Designing a nanobody against a WYL domain-containing protein

The starting design is a nanobody (VHH) modelled against a WYL domain-containing protein from Pirellulaceae, which it meets with all three CDR loops and part of its framework. The structures and binding effects described here are model predictions, and experiments might show otherwise.

Target: MNRIKSSQQASSRSHAISRVRQQVSKAMRDPDRWVIRITYRDADGVVTDRRVSPTRWKNDYLFRALCTGRGDHRQFDIRRIESIKLDNAADVLMHEGVIKK

Starting nanobody: QVQLQESGGGLVQAGGSLRLSCAASGSIYRILAMGWYRQAPGKEREFVAGISRSGIAIYADSVKGRFTISRDNAKNTVYLQMNSLKPEDTAVYYCAVFAIRRSSSGSTLSGLDFYWGQGTQVTVSS

Backbone model:
Amino acid sequence: MNRIKSSQQASSRSHAISRVRQQVSKAMRDPDRWVIRITYRDADGVVTDRRVSPTRWKNDYLFRALCTGRGDHRQFDIRRIESIKLDNAADVLMHEGVIKK
Amino acid sequence: QVQLQESGGGLVQAGGSLRLSCAASGSIYRILAMGWYRQAPGKEREFVAGISRSGIAIYADSVKGRFTISRDNAKNTVYLQMNSLKPEDTAVYYCAVFAIRRSSSGSTLSGLDFYWGQGTQVTVSS
Repeated sequence: MNRIKSSQQASSRSHAISRVRQQVSKAMRDPDRWVIRITYRDADGVVTDRRVSPTRWKNDYLFRALCTGRGDHRQFDIRRIESIKLDNAADVLMHEGVIKK
Repeated sequence: QVQLQESGGGLVQAGGSLRLSCAASGSIYRILAMGWYRQAPGKEREFVAGISRSGIAIYADSVKGRFTISRDNAKNTVYLQMNSLKPEDTAVYYCAVFAIRRSSSGSTLSGLDFYWGQGTQVTVSS
């Protein structure tokens, strides 16, 4: 009985990670249409909202993406993503383009 | 490294039409979306229209049916056809792009960000 509850929780987490992988891969395959909006927990436990354009996988868990703001490619661990949504690139311009120079 | 050049603004009577253009140049890898914002005196800058690289267009409610956005991906240029203009359309119109920039060497991707033009004045008289 105790192993069934632990196994169900491990299975639910595995399904969540698999769904994130599918969403990242979808955006990576069609970057003209999709970016992803994620909430991401770093190693220090700080959660931030990010909008990113995934470019390639490094392994089963790590992918590289271009993130809004300054800098080069950044690496993300799908196990640290707490929420994910595909956004149309035109919607990004509508919602995040209000900042003046 | 990314430059936006707007054109096509001016003075027009109510009910008239104008066509704005904005060409993007510089160290550009890919423009994911292009669009227009406007700012009237004493007001906050507001979204007007945007179009993705795949051609999906989005409009503010106040301009739907009167304005049409389009883009030419080969020329990195976005257009805004403004018909049935009203005095309340008077504003500085800013081109905006959401794009991936190349590095100075041109061989790597440098960043994903928003870029803005200098603006072009549109004045609609009664």

Residues are numbered sequentially along each chain, not by an antibody scheme. The nanobody sits over the target's helical stretch from A89 to G97, where framework Y37 hydrogen-bonds to the backbone. CDR3 reaches target L66 and T68, while binder R30 and R53 form salt bridges with target D32. All mutations are in the binder.

Trial 1. The mutations are A33->T in CDR1, and S54->A and I56->T in CDR2. A33 rests on target A89 and L93, S54 grazes target D32 and R33, and I56 touches target N88. The combination is expected to enhance affinity and becomes the running best. T33 hydrogen-bonds to the backbone of target A89, A54 settles against target D32 and R33, and T56 meets target A90. The new hydrogen bond may help, but no mutation is tested alone.

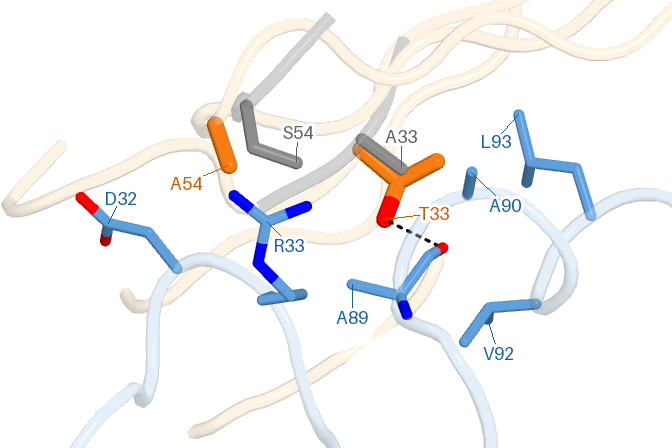
A33->T and S54->A near target D32, R33, A89 and L93, with old side chains gray, new ones orange and target residues blue. Here and below, any dashes link polar atoms that lie close in one sampled model; the description keeps to bonds found in a majority of the models.

Trial 2. G35->Y changes a CDR1 glycine that skims target L93, and I58->T changes a CDR2 contact with target A90, D91 and M94. The pair is expected to reduce affinity sharply and is dropped. No reliable complex emerges. Tyrosine may not fit the space, or threonine may give up needed nonpolar surface.

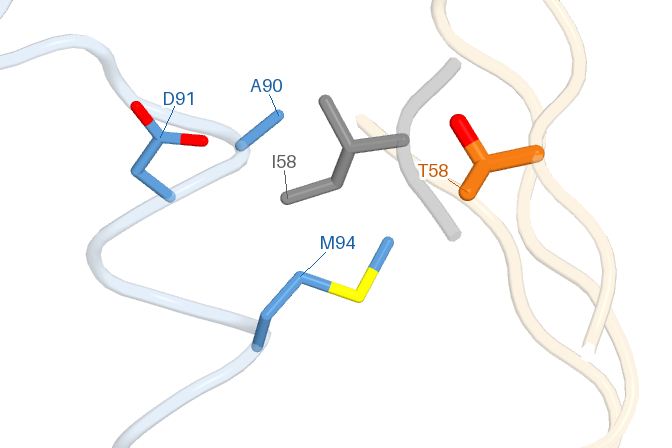
I58->T with target A90, D91 and M94.

Trial 3. S52->A in CDR2 accompanies F114->W in CDR3. S52 lies against target A89 and A90, and F114 against target R51, V92, L93 and E96. This variant is expected to reduce affinity and is set aside. A52 keeps the same partners, whereas W114 trades target L93 and E96 for T68. The larger ring may sit poorly on the helix, though the lost serine hydroxyl could also matter.

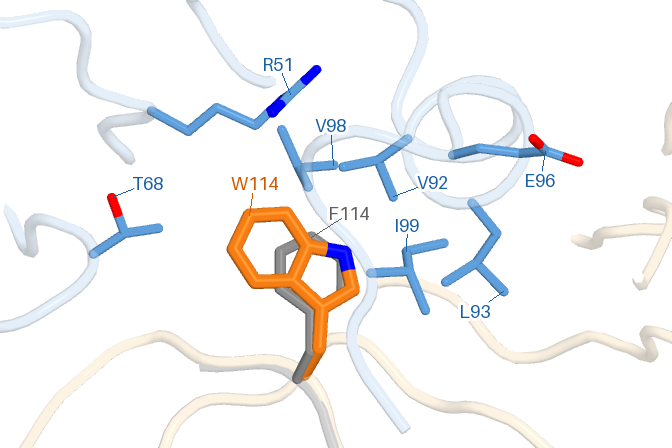
F114->W with target R51, T68, V92, L93 and E96.

Trial 4. S52->L and T56->S alter neighbouring CDR2 residues that both touch target A90, with S52 also on target A89. They are expected to reduce affinity greatly, leaving the running best unchanged. The model cannot place the binder confidently, perhaps because leucine is too bulky so close to the helix.

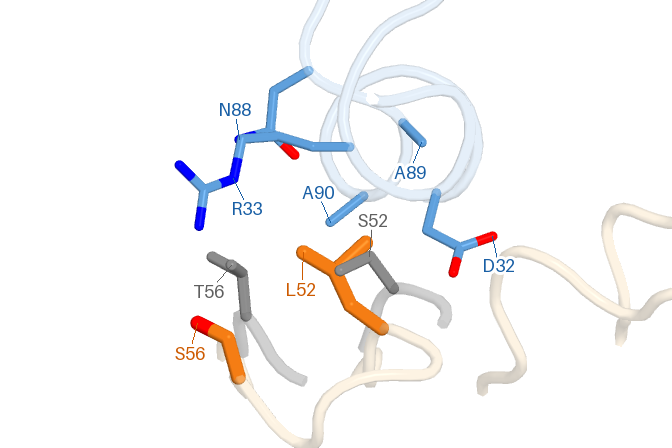
S52->L and T56->S near target N88, A89 and A90.

Trial 5. F114->L alone removes the ring lying on target R51, V92, L93 and E96. It is expected to reduce affinity and is not kept. L114 only brushes target L93, E96 and G97, so leucine's shape probably fills this site poorly. A new salt bridge from binder E44 to target K101 evidently does not compensate.

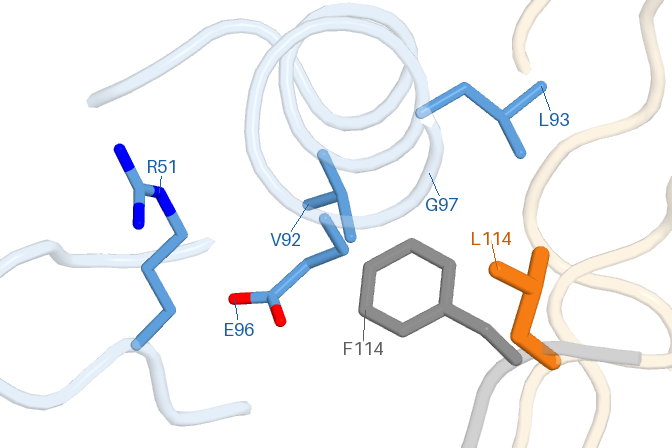
F114->L with target R51, V92, L93, E96 and G97.

Trial 6. T33->D, S52->Q and L112->F span all three CDRs. T33 hydrogen-bonds to target A89, S52 touches target A89 and A90, and L112 contacts target L66 and T68. The set is expected to reduce affinity severely and is discarded. With no dependable pose, the cause is uncertain: a charge beside a nonpolar patch or added bulk at either other position could be responsible.

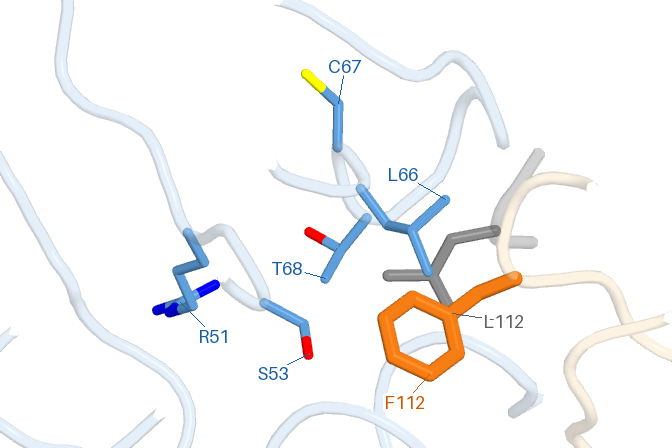
L112->F with target L66, C67 and T68.

Trial 7. F98->L and I100->A shrink CDR3 side chains. F98 touches target V35, R51, T68 and V92, and I100 touches target L66. Together they are expected to enhance affinity, giving a new running best. L98 retains only target V92, and A100 still meets target L66. Binder Y29, R30 and L32 gain contacts with target L66, P31 and A89, respectively, although R30 loses its salt bridge. Less bulk in CDR3 may let CDR1 settle closer.

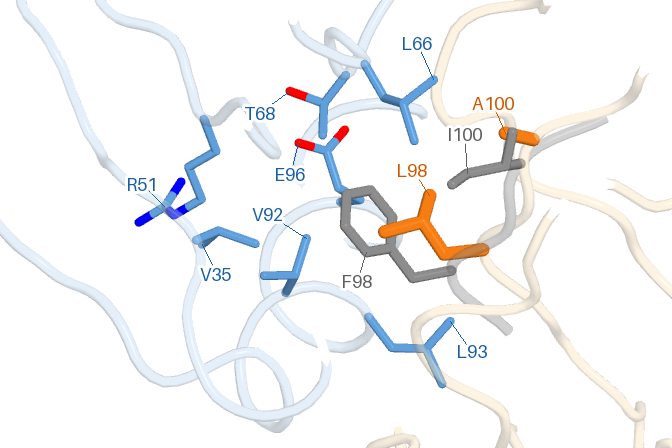
F98->L and I100->A with target V35, R51, L66, T68 and V92.

Trial 8. A96->G removes a methyl group at the base of CDR3 that rests on target L93. The mutation is expected to reduce affinity, so alanine stays. Glycine hardly reaches that leucine, and binder Y37 loses a hydrogen bond to the backbone of target M94. The methyl probably fills a small gap, and glycine may also loosen the backbone.

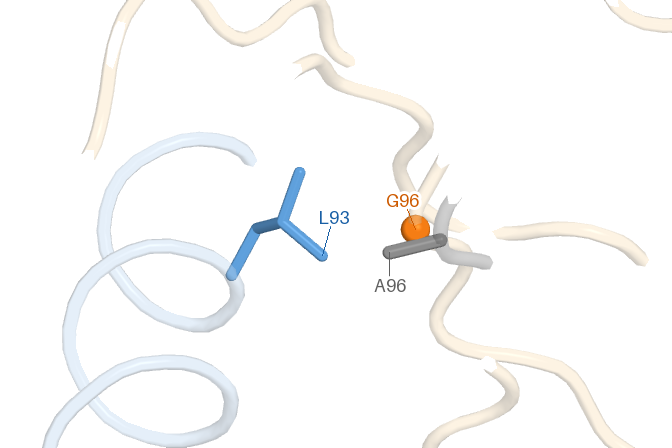
A96->G with target L93.

Trial 9. L98->M and F114->Y change the CDR3 residues touching, respectively, target V92 and target L93, E96 and G97. The pair is expected to reduce affinity and is not adopted. M98 adds target E96, and Y114 hydrogen-bonds to the backbone of target V92 and L93. However, binder I58 loses target D91 and binder A96 loses target L93, suggesting that the gains disturb the fit nearby.

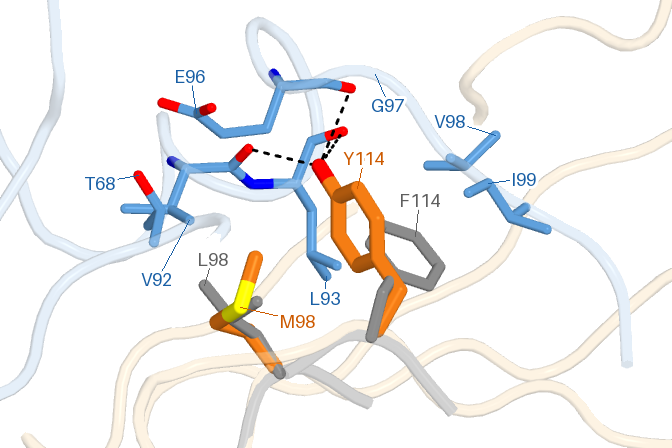
L98->M and F114->Y with target V92, L93, E96 and G97.

Trial 10. A100->L, S110->T and F114->L all lie in CDR3. A100 touches target L66, S110 grazes target L66, D72 and H73, and F114 covers target L93, E96 and G97. These mutations are expected to reduce affinity steeply and are abandoned. No credible binding mode is found. Leucine at 114 was already unfavorable, and renewed bulk at 100 may add to the cost.

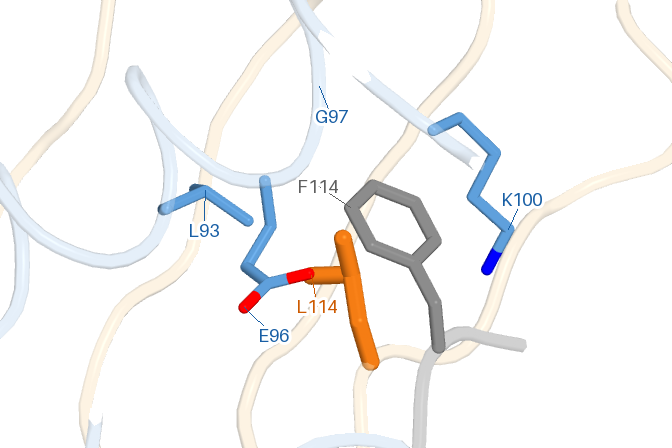
F114->L with target L93, E96 and G97.

Trial 11. T56->S trims a residue touching target A90, while S110->N enlarges one at the margin of target L66, D72 and H73. The variant is expected to reduce affinity, and the running best stands. Both new residues make only glancing contact, and binder A96 loses target L93. Threonine's methyl may be missed, though its effect is not isolated.

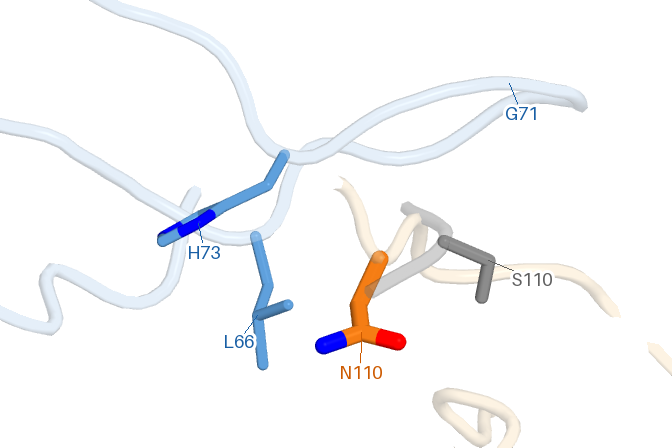
S110->N with target L66, G71 and H73.

Trial 12. F114->I replaces the ring on target L93, E96 and G97. This single mutation is expected to enhance affinity and joins the running best. I114 keeps target L93 and E96 and gains nothing, so contacts do not explain the result. Unlike leucine, isoleucine branches at the beta carbon, which may suit the local backbone.

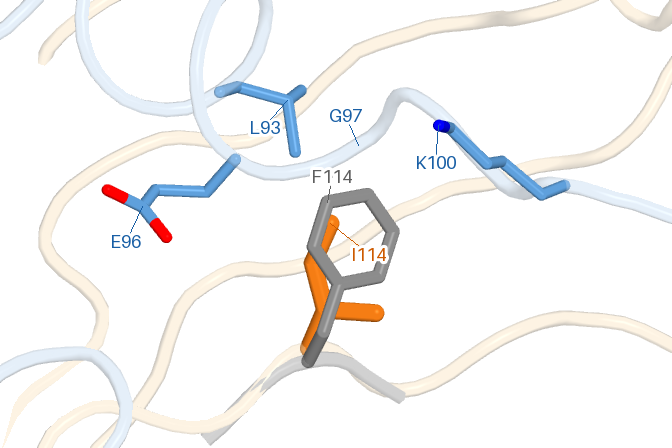
F114->I with target L93, E96 and G97.

Trial 13. L32->Y in CDR1 comes with A96->L and L98->I in CDR3, where the old residues touch target A89, L93 and V92, respectively. The trio is expected to reduce affinity drastically and is rejected. The modelled pose is unreliable. Enlarging positions 32 and 96 may crowd the helix, but the causes cannot be separated.

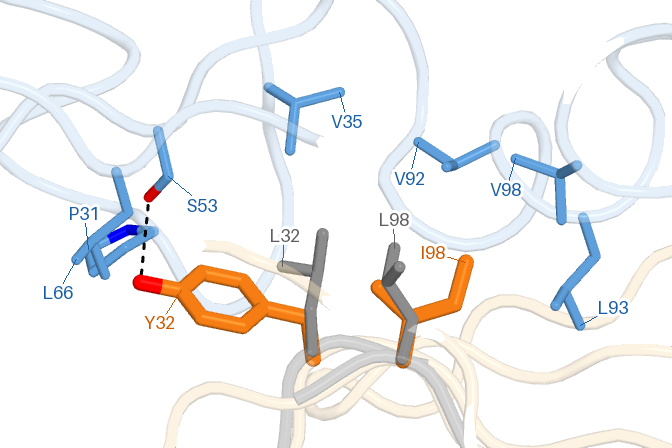
L32->Y and L98->I near target P31, V35, V92 and L93.

Trial 14. L112->K changes a CDR3 residue that lies on target L66 and T68 and shares a backbone hydrogen bond with target C67. On its own it is expected to reduce affinity markedly, so leucine remains. The binder no longer has a well-defined placement, plausibly because burying a charge against this largely nonpolar patch is costly.

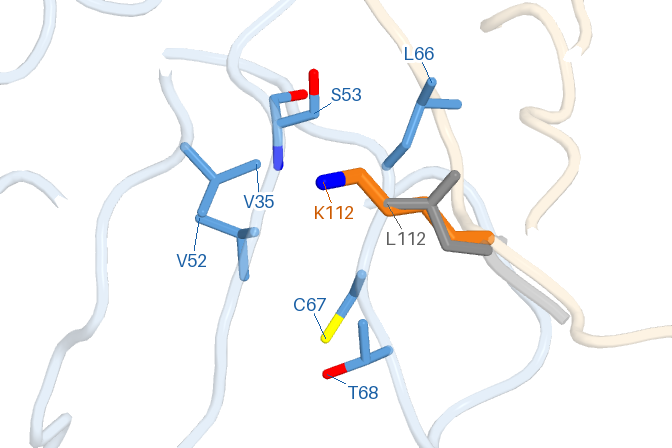
L112->K, laid onto the earlier design's pose, with target L66, C67 and T68.

Trial 15. R53->T replaces a CDR2 arginine salt-bridged to target D32, and R101->L replaces a CDR3 arginine with no lasting target contact. The pair is expected to enhance affinity and is carried forward. T53 still touches target D32 without the salt bridge, and L101 makes no stable contact. Binder Y37, F47 and L98 all pick up target L93, suggesting better seating on the helix, though neither mutation can be credited alone.

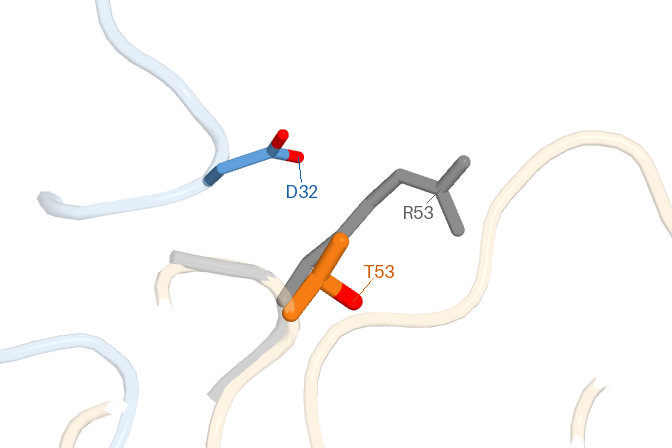
R53->T with target D32.

Trial 16. I114->V shortens the side chain on target L93 and E96. It is expected to leave affinity about the same, and isoleucine is retained. Valine keeps both contacts, consistent with beta branching mattering more than length here.

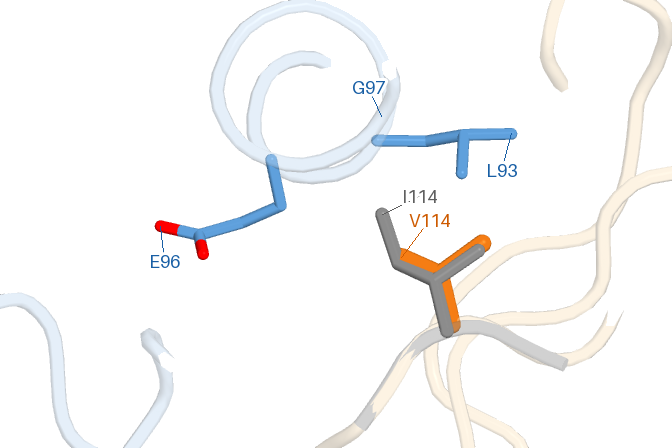
I114->V with target L93, E96 and G97.

The best design overall comes from trial 15 and carries A33->T, R53->T, S54->A, I56->T, F98->L, I100->A, R101->L and F114->I. Its interface is confidently modelled, and it is predicted to bind far better than the starting design.

Final nanobody: QVQLQESGGGLVQAGGSLRLSCAASGSIYRILTMGWYRQAPGKEREFVAGISTAGTAIYADSVKGRFTISRDNAKNTVYLQMNSLKPEDTAVYYCAVLAALRSSSGSTLSGLDIYWGQGTQVTVSS

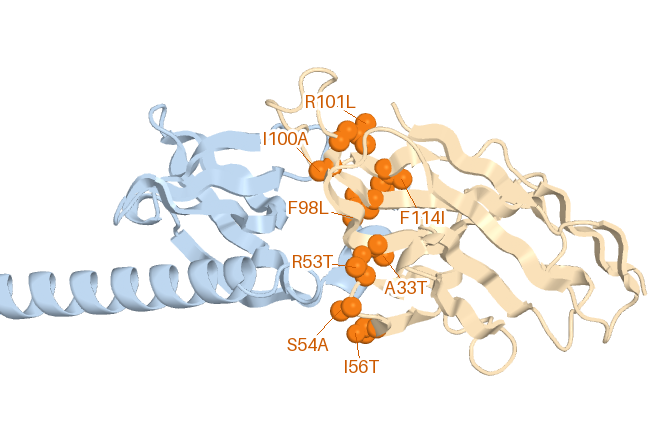
The whole final complex, with the target pale blue, the binder pale orange and side chains that differ from the start as orange spheres.

The predictions favor a close, mostly nonpolar fit around target A89 to G97. Binder Y37, F47, A96, L98 and I114 gather around target L93, while T33 and Y37 hydrogen-bond to the target backbone. Position 96 favors alanine, and 114 favors beta-branched isoleucine or valine. Small residues at 52 and 56, together with I58, cover target A90. A second patch, target L66 to T68, favors leucine at binder 112, with A100 and L109 nearby.

The salt bridges to target D32 appear dispensable. The predictions argue against lysine at 112, glycine at 96 and leucine at 114. Added bulk at 32, 35, 52 or 96 also looks risky, although that evidence comes only from combined mutations.